Q: The target chain ends in a phenylalanine, just beyond a run of charged residues. What protein is this, and what is meant to bind it?

A: It is 4a-hydroxytetrahydrobiopterin dehydratase from Chloroflexota, or possibly one domain of it, and the binder is a nanobody. Nothing here is measured: all structures and outcomes are computed predictions.

Q: I have this sequence for the target: MSNPVDNWEIKDNRLYRKYEFSSFMDAINFINQVAEIADAMDHHPVIKNVYNTVEFELWSHDKNAITDSDYSLADSIEGLREEKNEF

And this for the starting nanobody: QVQLQESGGGLVQSGGSLRLSCAASRNIFILYRMGWYRQAPGNQRELVASILTPSNTDYVDSVKGRFTISRDIAENTVYLQMNSLNPEDTAVYYCKGRLYRRGEKLDYWGKGTQVTVSS

The two are predicted to dock like this:
Amino acid sequence: MSNPVDNWEIKDNRLYRKYEFSSFMDAINFINQVAEIADAMDHHPVIKNVYNTVEFELWSHDKNAITDSDYSLADSIEGLREEKNEF
Amino acid sequence: QVQLQESGGGLVQSGGSLRLSCAASRNIFILYRMGWYRQAPGNQRELVASILTPSNTDYVDSVKGRFTISRDIAENTVYLQMNSLNPEDTAVYYCKGRLYRRGEKLDYWGKGTQVTVSS
């Protein structure tokens, strides 16, 4: 794997991603941006935050599977990491 | 396939206001970032404003304080409120949307809408 920062992995039949930030507040700010997207999609991740790290797990509980909604949310979370000059 | 369509352009007097809208066709995936570019005759197309979420926006310096970008994330719709317009804002305004799918960035552009600001 040549780009682990951009990759989500399948772990225990869920999409999994871990991010590390330079501070607790950067981690919380990122969580808040994810929350805006998740609420708009009506599709919410498991979020685990410890200090400067944030872990996400995505699956569709009602389908007991990873669905297009999970991939769309994962893709949108990755998009939040895009620098403004890359648009 | 995603298609973007702008509306709200037109002719306005200097100091006036316009509101641009851009909506995507039916799409089961979220355009995670949307934005507005503009192009005046003889110039390169330039980014005016972009938005990820309501709390994550960016603007070119020349429009800060005058233009406000907003969006409806679930509907893949983006807006640009343009206040205190001056003739230098005259351009064709283009909507842009970006989809990030399985490691790939895919860009979609609208056809553009003319904004003309008379002095």
């Amino acid at each position: 794997m040549s780009n682990p920062v951009d990759n989500w992995e399948i772990k225990d039949n869920r999409l999994y991603r871990k991010y590390e930030f330079s501070s607790f507040m950067d981690a919380i700010n990122f969580i808040n941006q994810v929350a805006e997207i998740a609420d708009a999609m009506d599709h919410h991740p498991v979020i685990k935050n410890v200090y400067n790290t944030v872990e996400f797990e995505l699956w569709s509980h009602d389908k007991n599977a990873i669905t297009d909604s999970d991939y769309s949310l994962a893709d949108s979370i990755e998009g939040l990491r895009e620098e403004k000059n890359e648009f | 396939q995603v298609q973007l369509q702008e509306s709200g352009g037109g002719l306005v007097q200097s100091g006036g206001s316009l509101r641009l809208s851009c909506a995507a066709s039916r799409n089961i995936f979220i355009l995670y970032r949307m934005g507005w570019y503009r192009q005046a005759p003889g110039n390169q197309r330039e980014l005016v404003a972009s938005i990820l979420t309501p709390s994550n926006t960016d603007y070119v310096d020349s429009v800060k304080g005058r233009f406000t970008i907003s969006r409806d994330i679930a509907e893949n719709t983006v807006y640009l409120q343009m206040n205190s317009l001056n003739p230098e804002d005259t351009a064709v305004y283009y909507c842009k949307g970006r989809l990030y799918r399985r490691g790939e960035k895919l860009d979609y552009w609208g056809k553009g809408t003319q904004v003309t600001v008379s002095s």

Numbering straight along each chain, how do they meet?

A: The target's terminal F87 nestles among binder R33, Y37, L47, S50, K96 and R98. CDR2 lies near target E36 and I37, while CDR3 faces the acidic D75, E78 and E82. This design is the first template, meaning the best so far, against which a trial is judged.

Q: Would a variant with I30->Q, T53->K and Y100->H be preferred over the template?

A: No, the template is predicted to bind far better. In CDR1, Q30 gives up isoleucine's contact with target M41. In CDR2, K53 loses threonine's hydrogen bond to target E36. H100 in CDR3 finds a hydrogen bond to target E82, apparently too little compensation, though no single replacement can be blamed.

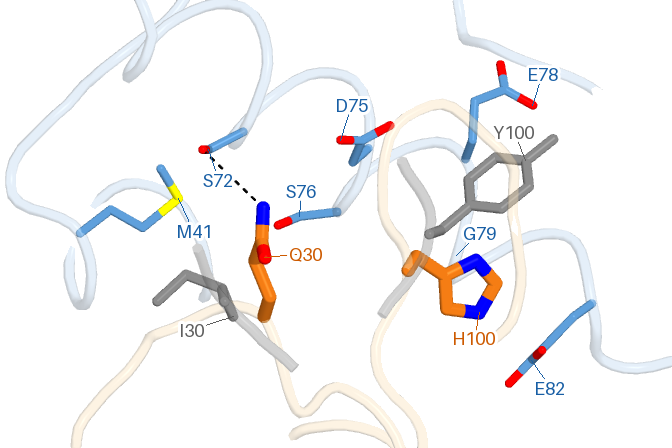
I30->Q and Y100->H near target M41, S72, D75 and E82, with old side chains gray, new ones orange and target residues blue. Only one of the repeated predictions is pictured each time, with dashes for its possible hydrogen bonds; the text follows the consensus of the predictions, so the two can differ.

Q: Is predicted binding lower or higher after K96->R and R98->Y in CDR3?

A: Lower. Both positions still touch target F87, but tyrosine cannot keep R98's salt bridge to target E82, and the hydrogen bond to the E86 backbone goes too. Losing that positive charge is a plausible cause.

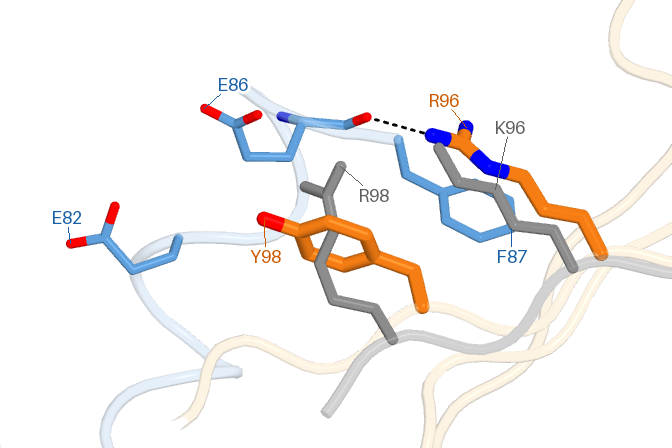
K96->R and R98->Y beside target E82, E86 and F87.

Q: Up, down or flat: modelled binding after Y100->R?

A: Up. Arginine still lies against target D75 and E78, as tyrosine does, and adds a salt bridge to target D6. A long, positive side chain seems to suit this acidic patch. The variant becomes the template.

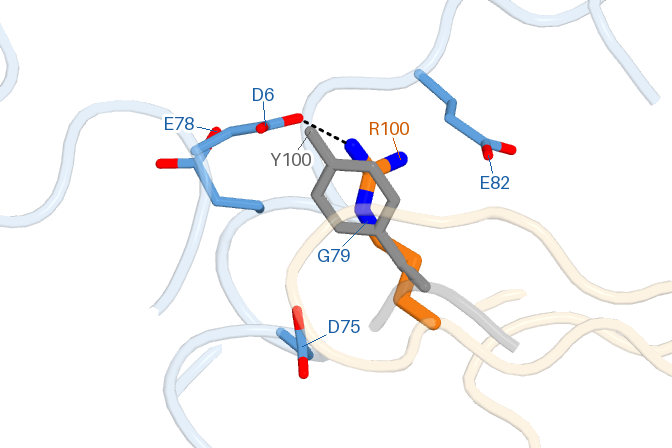
Y100->R among target D6, D75, E78 and E82.

Q: Would L52->I make a stronger or a weaker candidate?

A: Neither; it seems equivalent in the prediction. Both isomers give this CDR2 position a hydrophobic contact with target L80. Leucine stays.

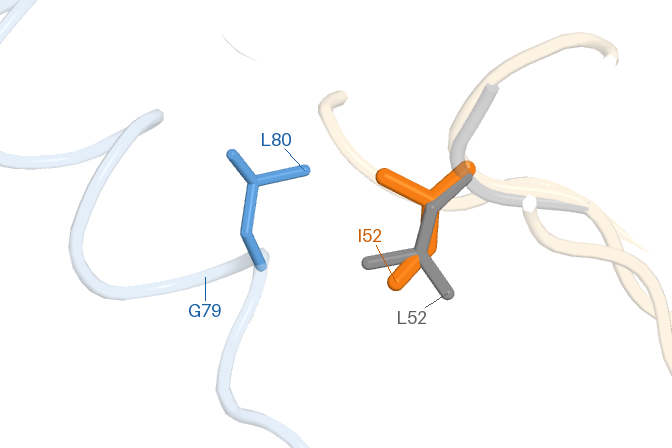
L52->I next to target G79 and L80.

Q: Tell me whether R102->D is expected to gain or lose affinity.

A: Neither; predicted affinity is about the same. In CDR3, R102 rests against target P4 and Y71 and hydrogen-bonds to D75 through the backbone, whereas aspartate only grazes the target's N-terminus. New CDR1 contacts may offset the loss. The template stands.

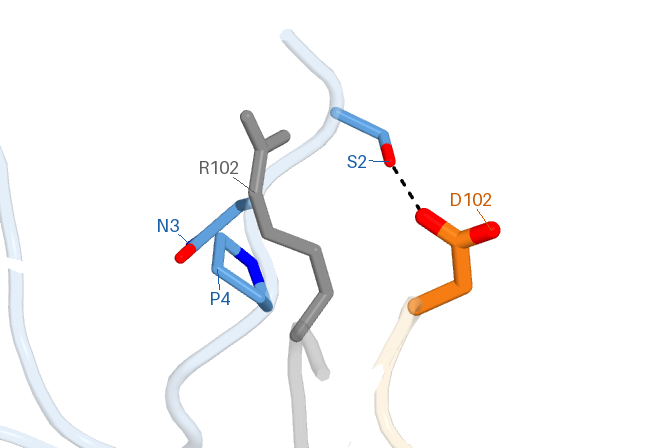
R102->D near target S2, N3 and P4, with the old binder overlaid on the new pose.

Q: Would T53->A with K105->R be preferred over the template?

A: Yes, it is predicted to bind better, and it becomes the template. Alanine keeps only a faint version of threonine's contact with target Q33. In CDR3, lysine's salt bridge to target E82 grows into arginine's bridges to both E82 and E86. That looks the likelier source of the gain, but the replacements are not separated.

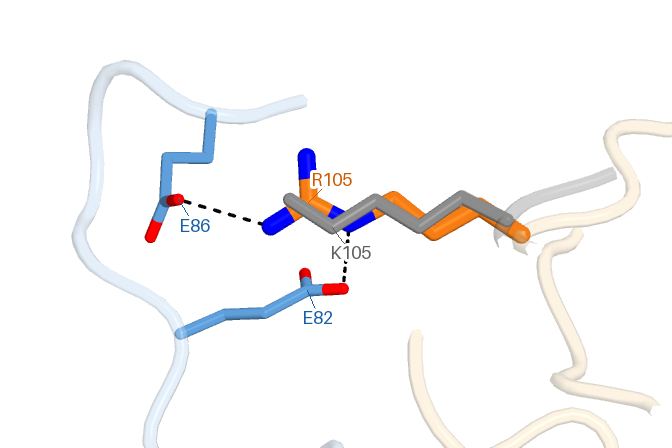
K105->R with target E82 and E86.

Q: Is computed binding lower or higher after R100->Y and R101->Y?

A: Lower. Two CDR3 salt bridges disappear, from position 100 to target D6 and from 101 to target D68. Y100 still leans on target D75 and Y101 just brushes it, but neutral rings presumably complement this acidic surface less well.

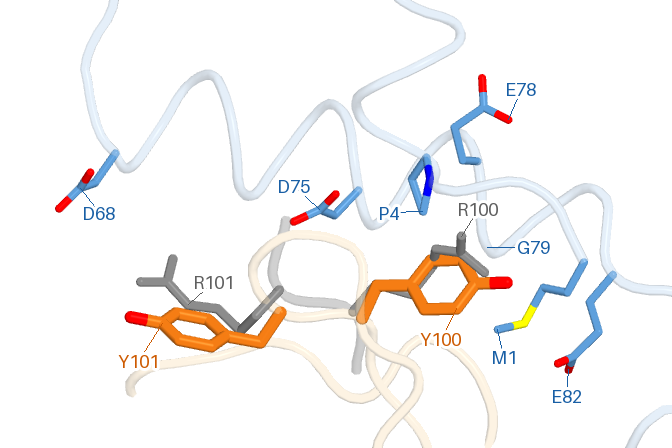
R100->Y and R101->Y near target D68, D75, E78 and E82.

Q: Up, down or flat after L52->V, R100->Y and G103->S?

A: Sharply down, in the prediction. Valine still reaches target L80, but position 100 again loses its bridge to target D6, and serine loses G103's backbone hydrogen bond to target D75. Glycine may allow a CDR3 shape that serine resists, although the causes are entangled.

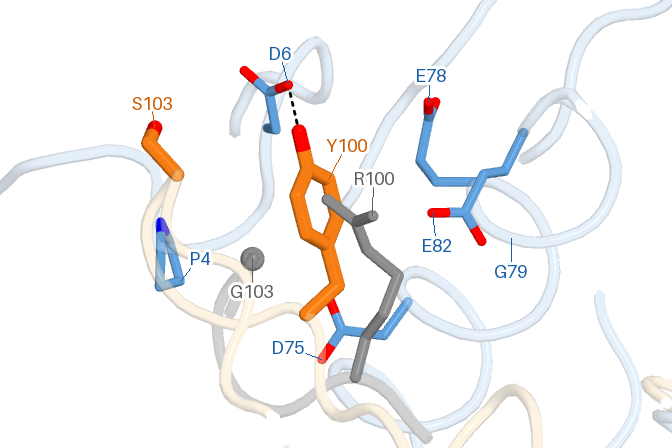
R100->Y and G103->S near target P4, D6 and D75.

Q: Would I30->K, P54->Y and R105->P give a stronger or a weaker candidate?

A: Neither; the modelled binding seems equivalent, so the template stays. Proline at 54 touches only target E36, while tyrosine spreads over E36, I37 and A40 and gains a backbone hydrogen bond. Meanwhile K30 leaves target M41, and P105 forfeits both salt bridges. Gains and losses may cancel.

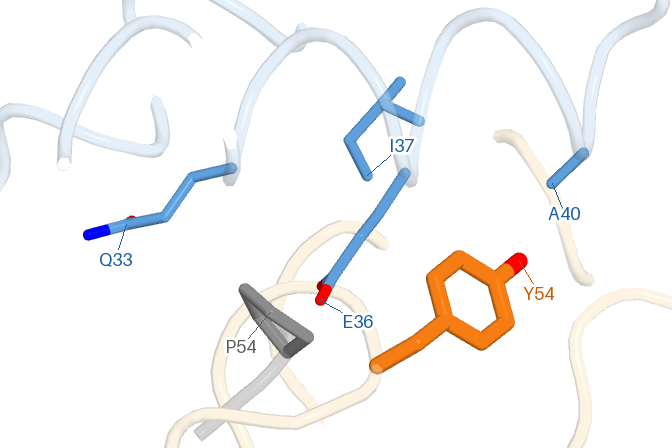
P54->Y against target E36, I37 and A40.

Q: Does I30->T with D58->N gain or lose predicted affinity?

A: It loses affinity. Threonine trades the hydrophobic contact with target M41 for a backbone hydrogen bond to S72. In CDR2, N58 stays against target K84 but lacks the complementary negative charge. Either change could be responsible.

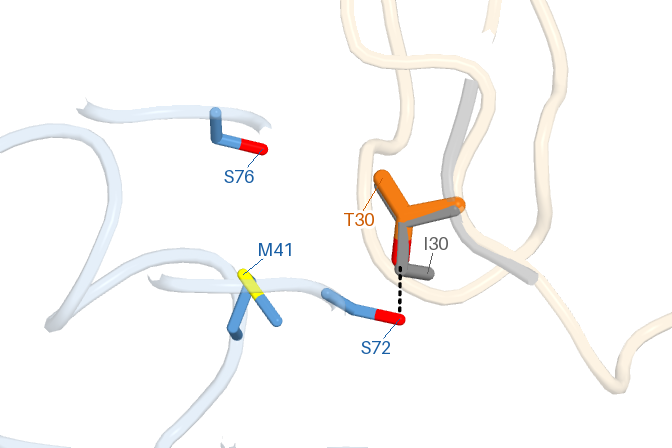
I30->T near target M41, S72 and S76, with the old binder overlaid on the new pose.

Q: Would G35->D be preferred over the template?

A: No, the template is expected to bind better. This CDR1 glycine sits at the edge of the pocket for target F87, and aspartate makes no lasting target contact. Binder Y32 also loses its hold on target E82. A charged side chain probably fits poorly here and shifts its neighbours.

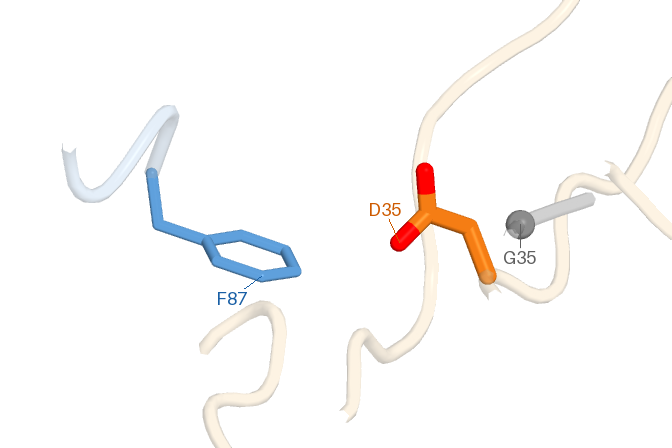
G35->D beside target F87.

Q: Is predicted binding lower or higher after Y32->R, S50->G and P54->N?

A: Much lower, and the complex cannot be placed reliably. In the template, Y32 in CDR1 covers target S76 and G79 and hydrogen-bonds to E82, S50 lines the F87 pocket, and P54 touches target E36. Without trustworthy new contacts, which loss matters most is unknown.

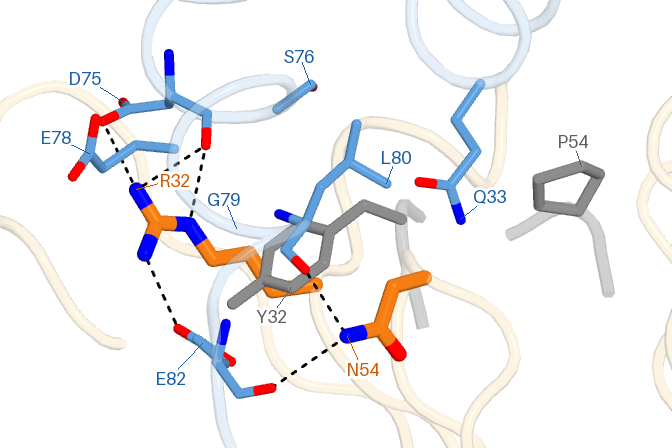
Y32->R and P54->N with target Q33, S76, G79 and E82.

Q: Up, down or flat: computed binding after R101->Y alone?

A: Flat, and the template stays. The salt bridge to target D68 gives way to a glancing contact with D75 at no evident cost. This suggests that the earlier double tyrosine variant suffers mainly from losing R100.

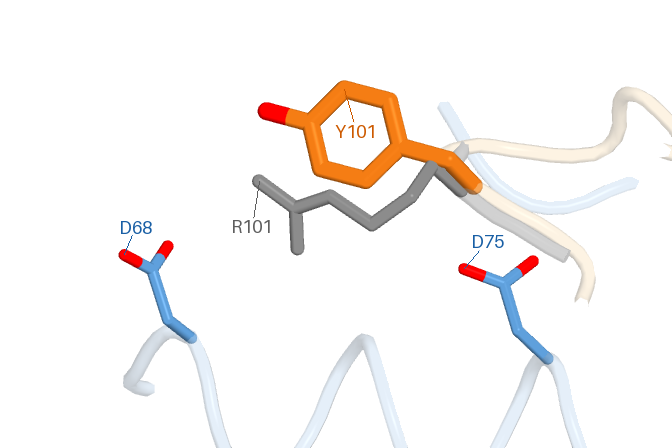
R101->Y near target D68 and D75.

Q: Would I30->Y with R100->W be a stronger or a weaker candidate?

A: Far weaker, the prediction suggests. Y30 moves from target M41 to I37 and S76. Tryptophan spans target D75, E78, G79 and E82 but cannot form arginine's salt bridge, and binder Y32 loses its hydrogen bond to E82. Broader coverage apparently does not make up for these losses.

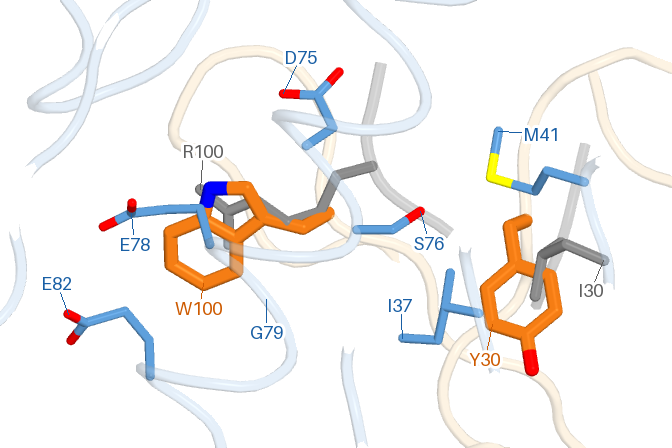
I30->Y and R100->W near target I37, M41, D75 and E82.

Q: Tell me whether L99->E gains or loses affinity.

A: It is predicted to lose affinity. Neither side chain at this CDR3 position touches the target consistently, so direct contacts do not explain it. Elsewhere, binder I30 leaves target M41 and binder R33 loses its bridge to E82. A reshaped loop or repulsion from the acidic surface is possible.

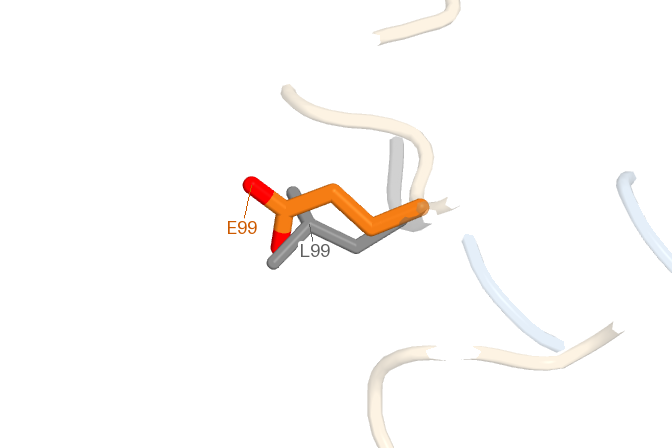
L99->E, with no target residue near enough to be drawn.

Q: Would L31->F, P54->F and S55->R together be preferred over the template?

A: Yes, this variant is predicted to bind better, and it becomes the template. F54 extends proline's contact with target E36 across I37 and A40, adding a backbone hydrogen bond. R55 forms a salt bridge to E36 where serine has no stable contact, and F31 in CDR1 just reaches target I37. The CDR2 pair plausibly matches both the nonpolar and the acidic parts of this helix, but individual credit is uncertain.

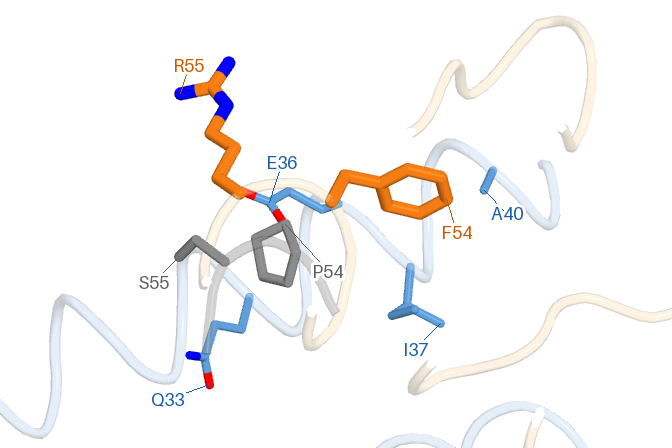
P54->F and S55->R along target Q33, E36, I37 and A40.

Q: Is modelled binding lower or higher after L52->Y and F54->L?

A: Much lower. The bulkier Y52 leaves target L80 for K84. L54 keeps contact with target E36 but loses I37, A40 and the backbone hydrogen bond. Two hydrophobic contact areas give way at once, and either may matter.

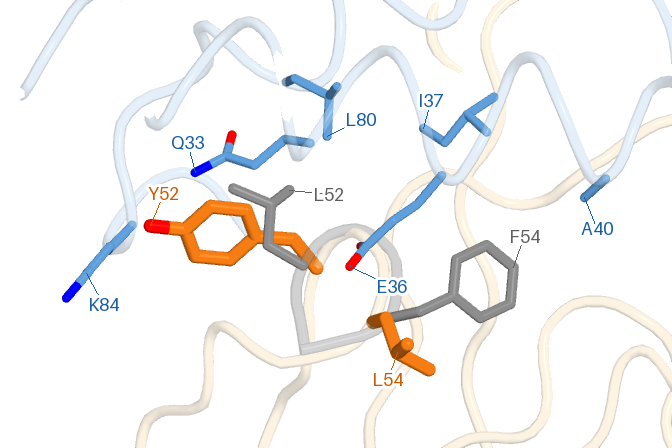
L52->Y and F54->L near target E36, I37, A40, L80 and K84.

Q: Up, down or flat after R33->E and R100->N?

A: Far down in predicted binding, and the nanobody docks differently. In CDR1, R33 touches target F87 and hydrogen-bonds to the E82 backbone, while glutamate holds nothing steadily. R100, which bridges to target E82 in this template, becomes an asparagine bonded to S72. Removing two positive charges and adding a negative one probably clashes with the acidic site.

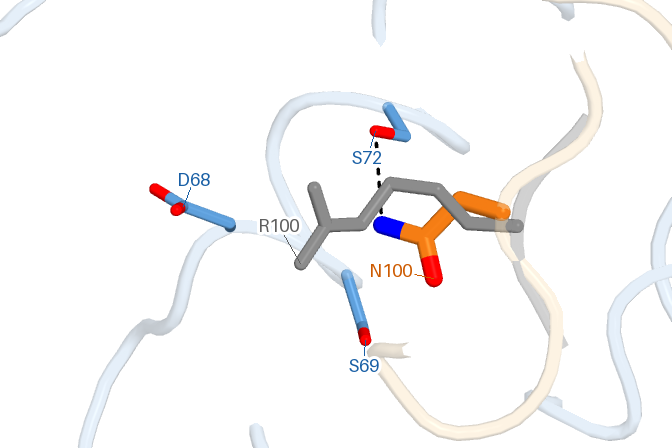
R100->N near target D68, S69 and S72, with the old binder overlaid on the new pose.

Q: Which design is best overall?

A: The one carrying L31->F, T53->A, P54->F, S55->R, Y100->R and K105->R. It is predicted to bind far better than the start, with a confidently modelled interface.

Its sequence is: QVQLQESGGGLVQSGGSLRLSCAASRNIFIFYRMGWYRQAPGNQRELVASILAFRNTDYVDSVKGRFTISRDIAENTVYLQMNSLNPEDTAVYYCKGRLRRRGERLDYWGKGTQVTVSS

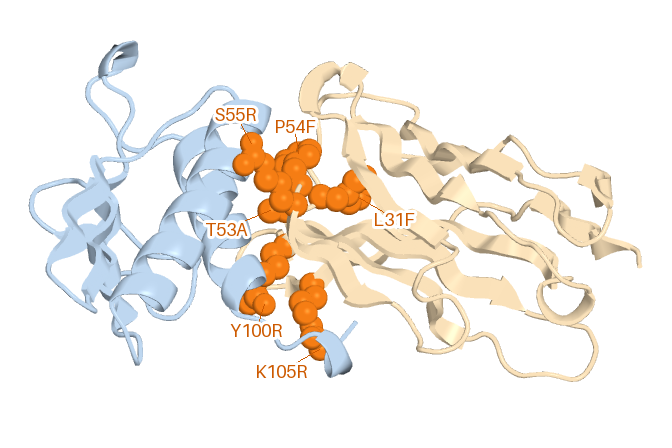
The final complex, with the target pale blue, the binder pale orange and side chains that differ from the start as orange spheres.

Q: What does this target want from a binder?

A: The predictions favor positive charge facing the target's acidic stretch from D75 to E86. Arginines at binder positions 98, 100 and 105 converge on target E82, with the clearest evidence for 100, while those at 101 and 102 seem individually dispensable. They also favor keeping Y32 over target S76 and G79, glycine at 103, and the pocket around target F87, formed by R33, Y37, L47, S50, K96 and R98.

Along the target's E36 to M41 helix, the favored design has isoleucine at 30, alanine at 53, an aromatic ring at 54 and arginine at 55. Leucine or isoleucine at 52 suits target L80, and D58 pairs with target K84. Much of this rests on grouped replacements.

The predictions argue against acidic residues at 35 and 99, and probably 33, against neutral side chains at 100, and against combinations that give up the hydrophobic contacts at 52 and 54.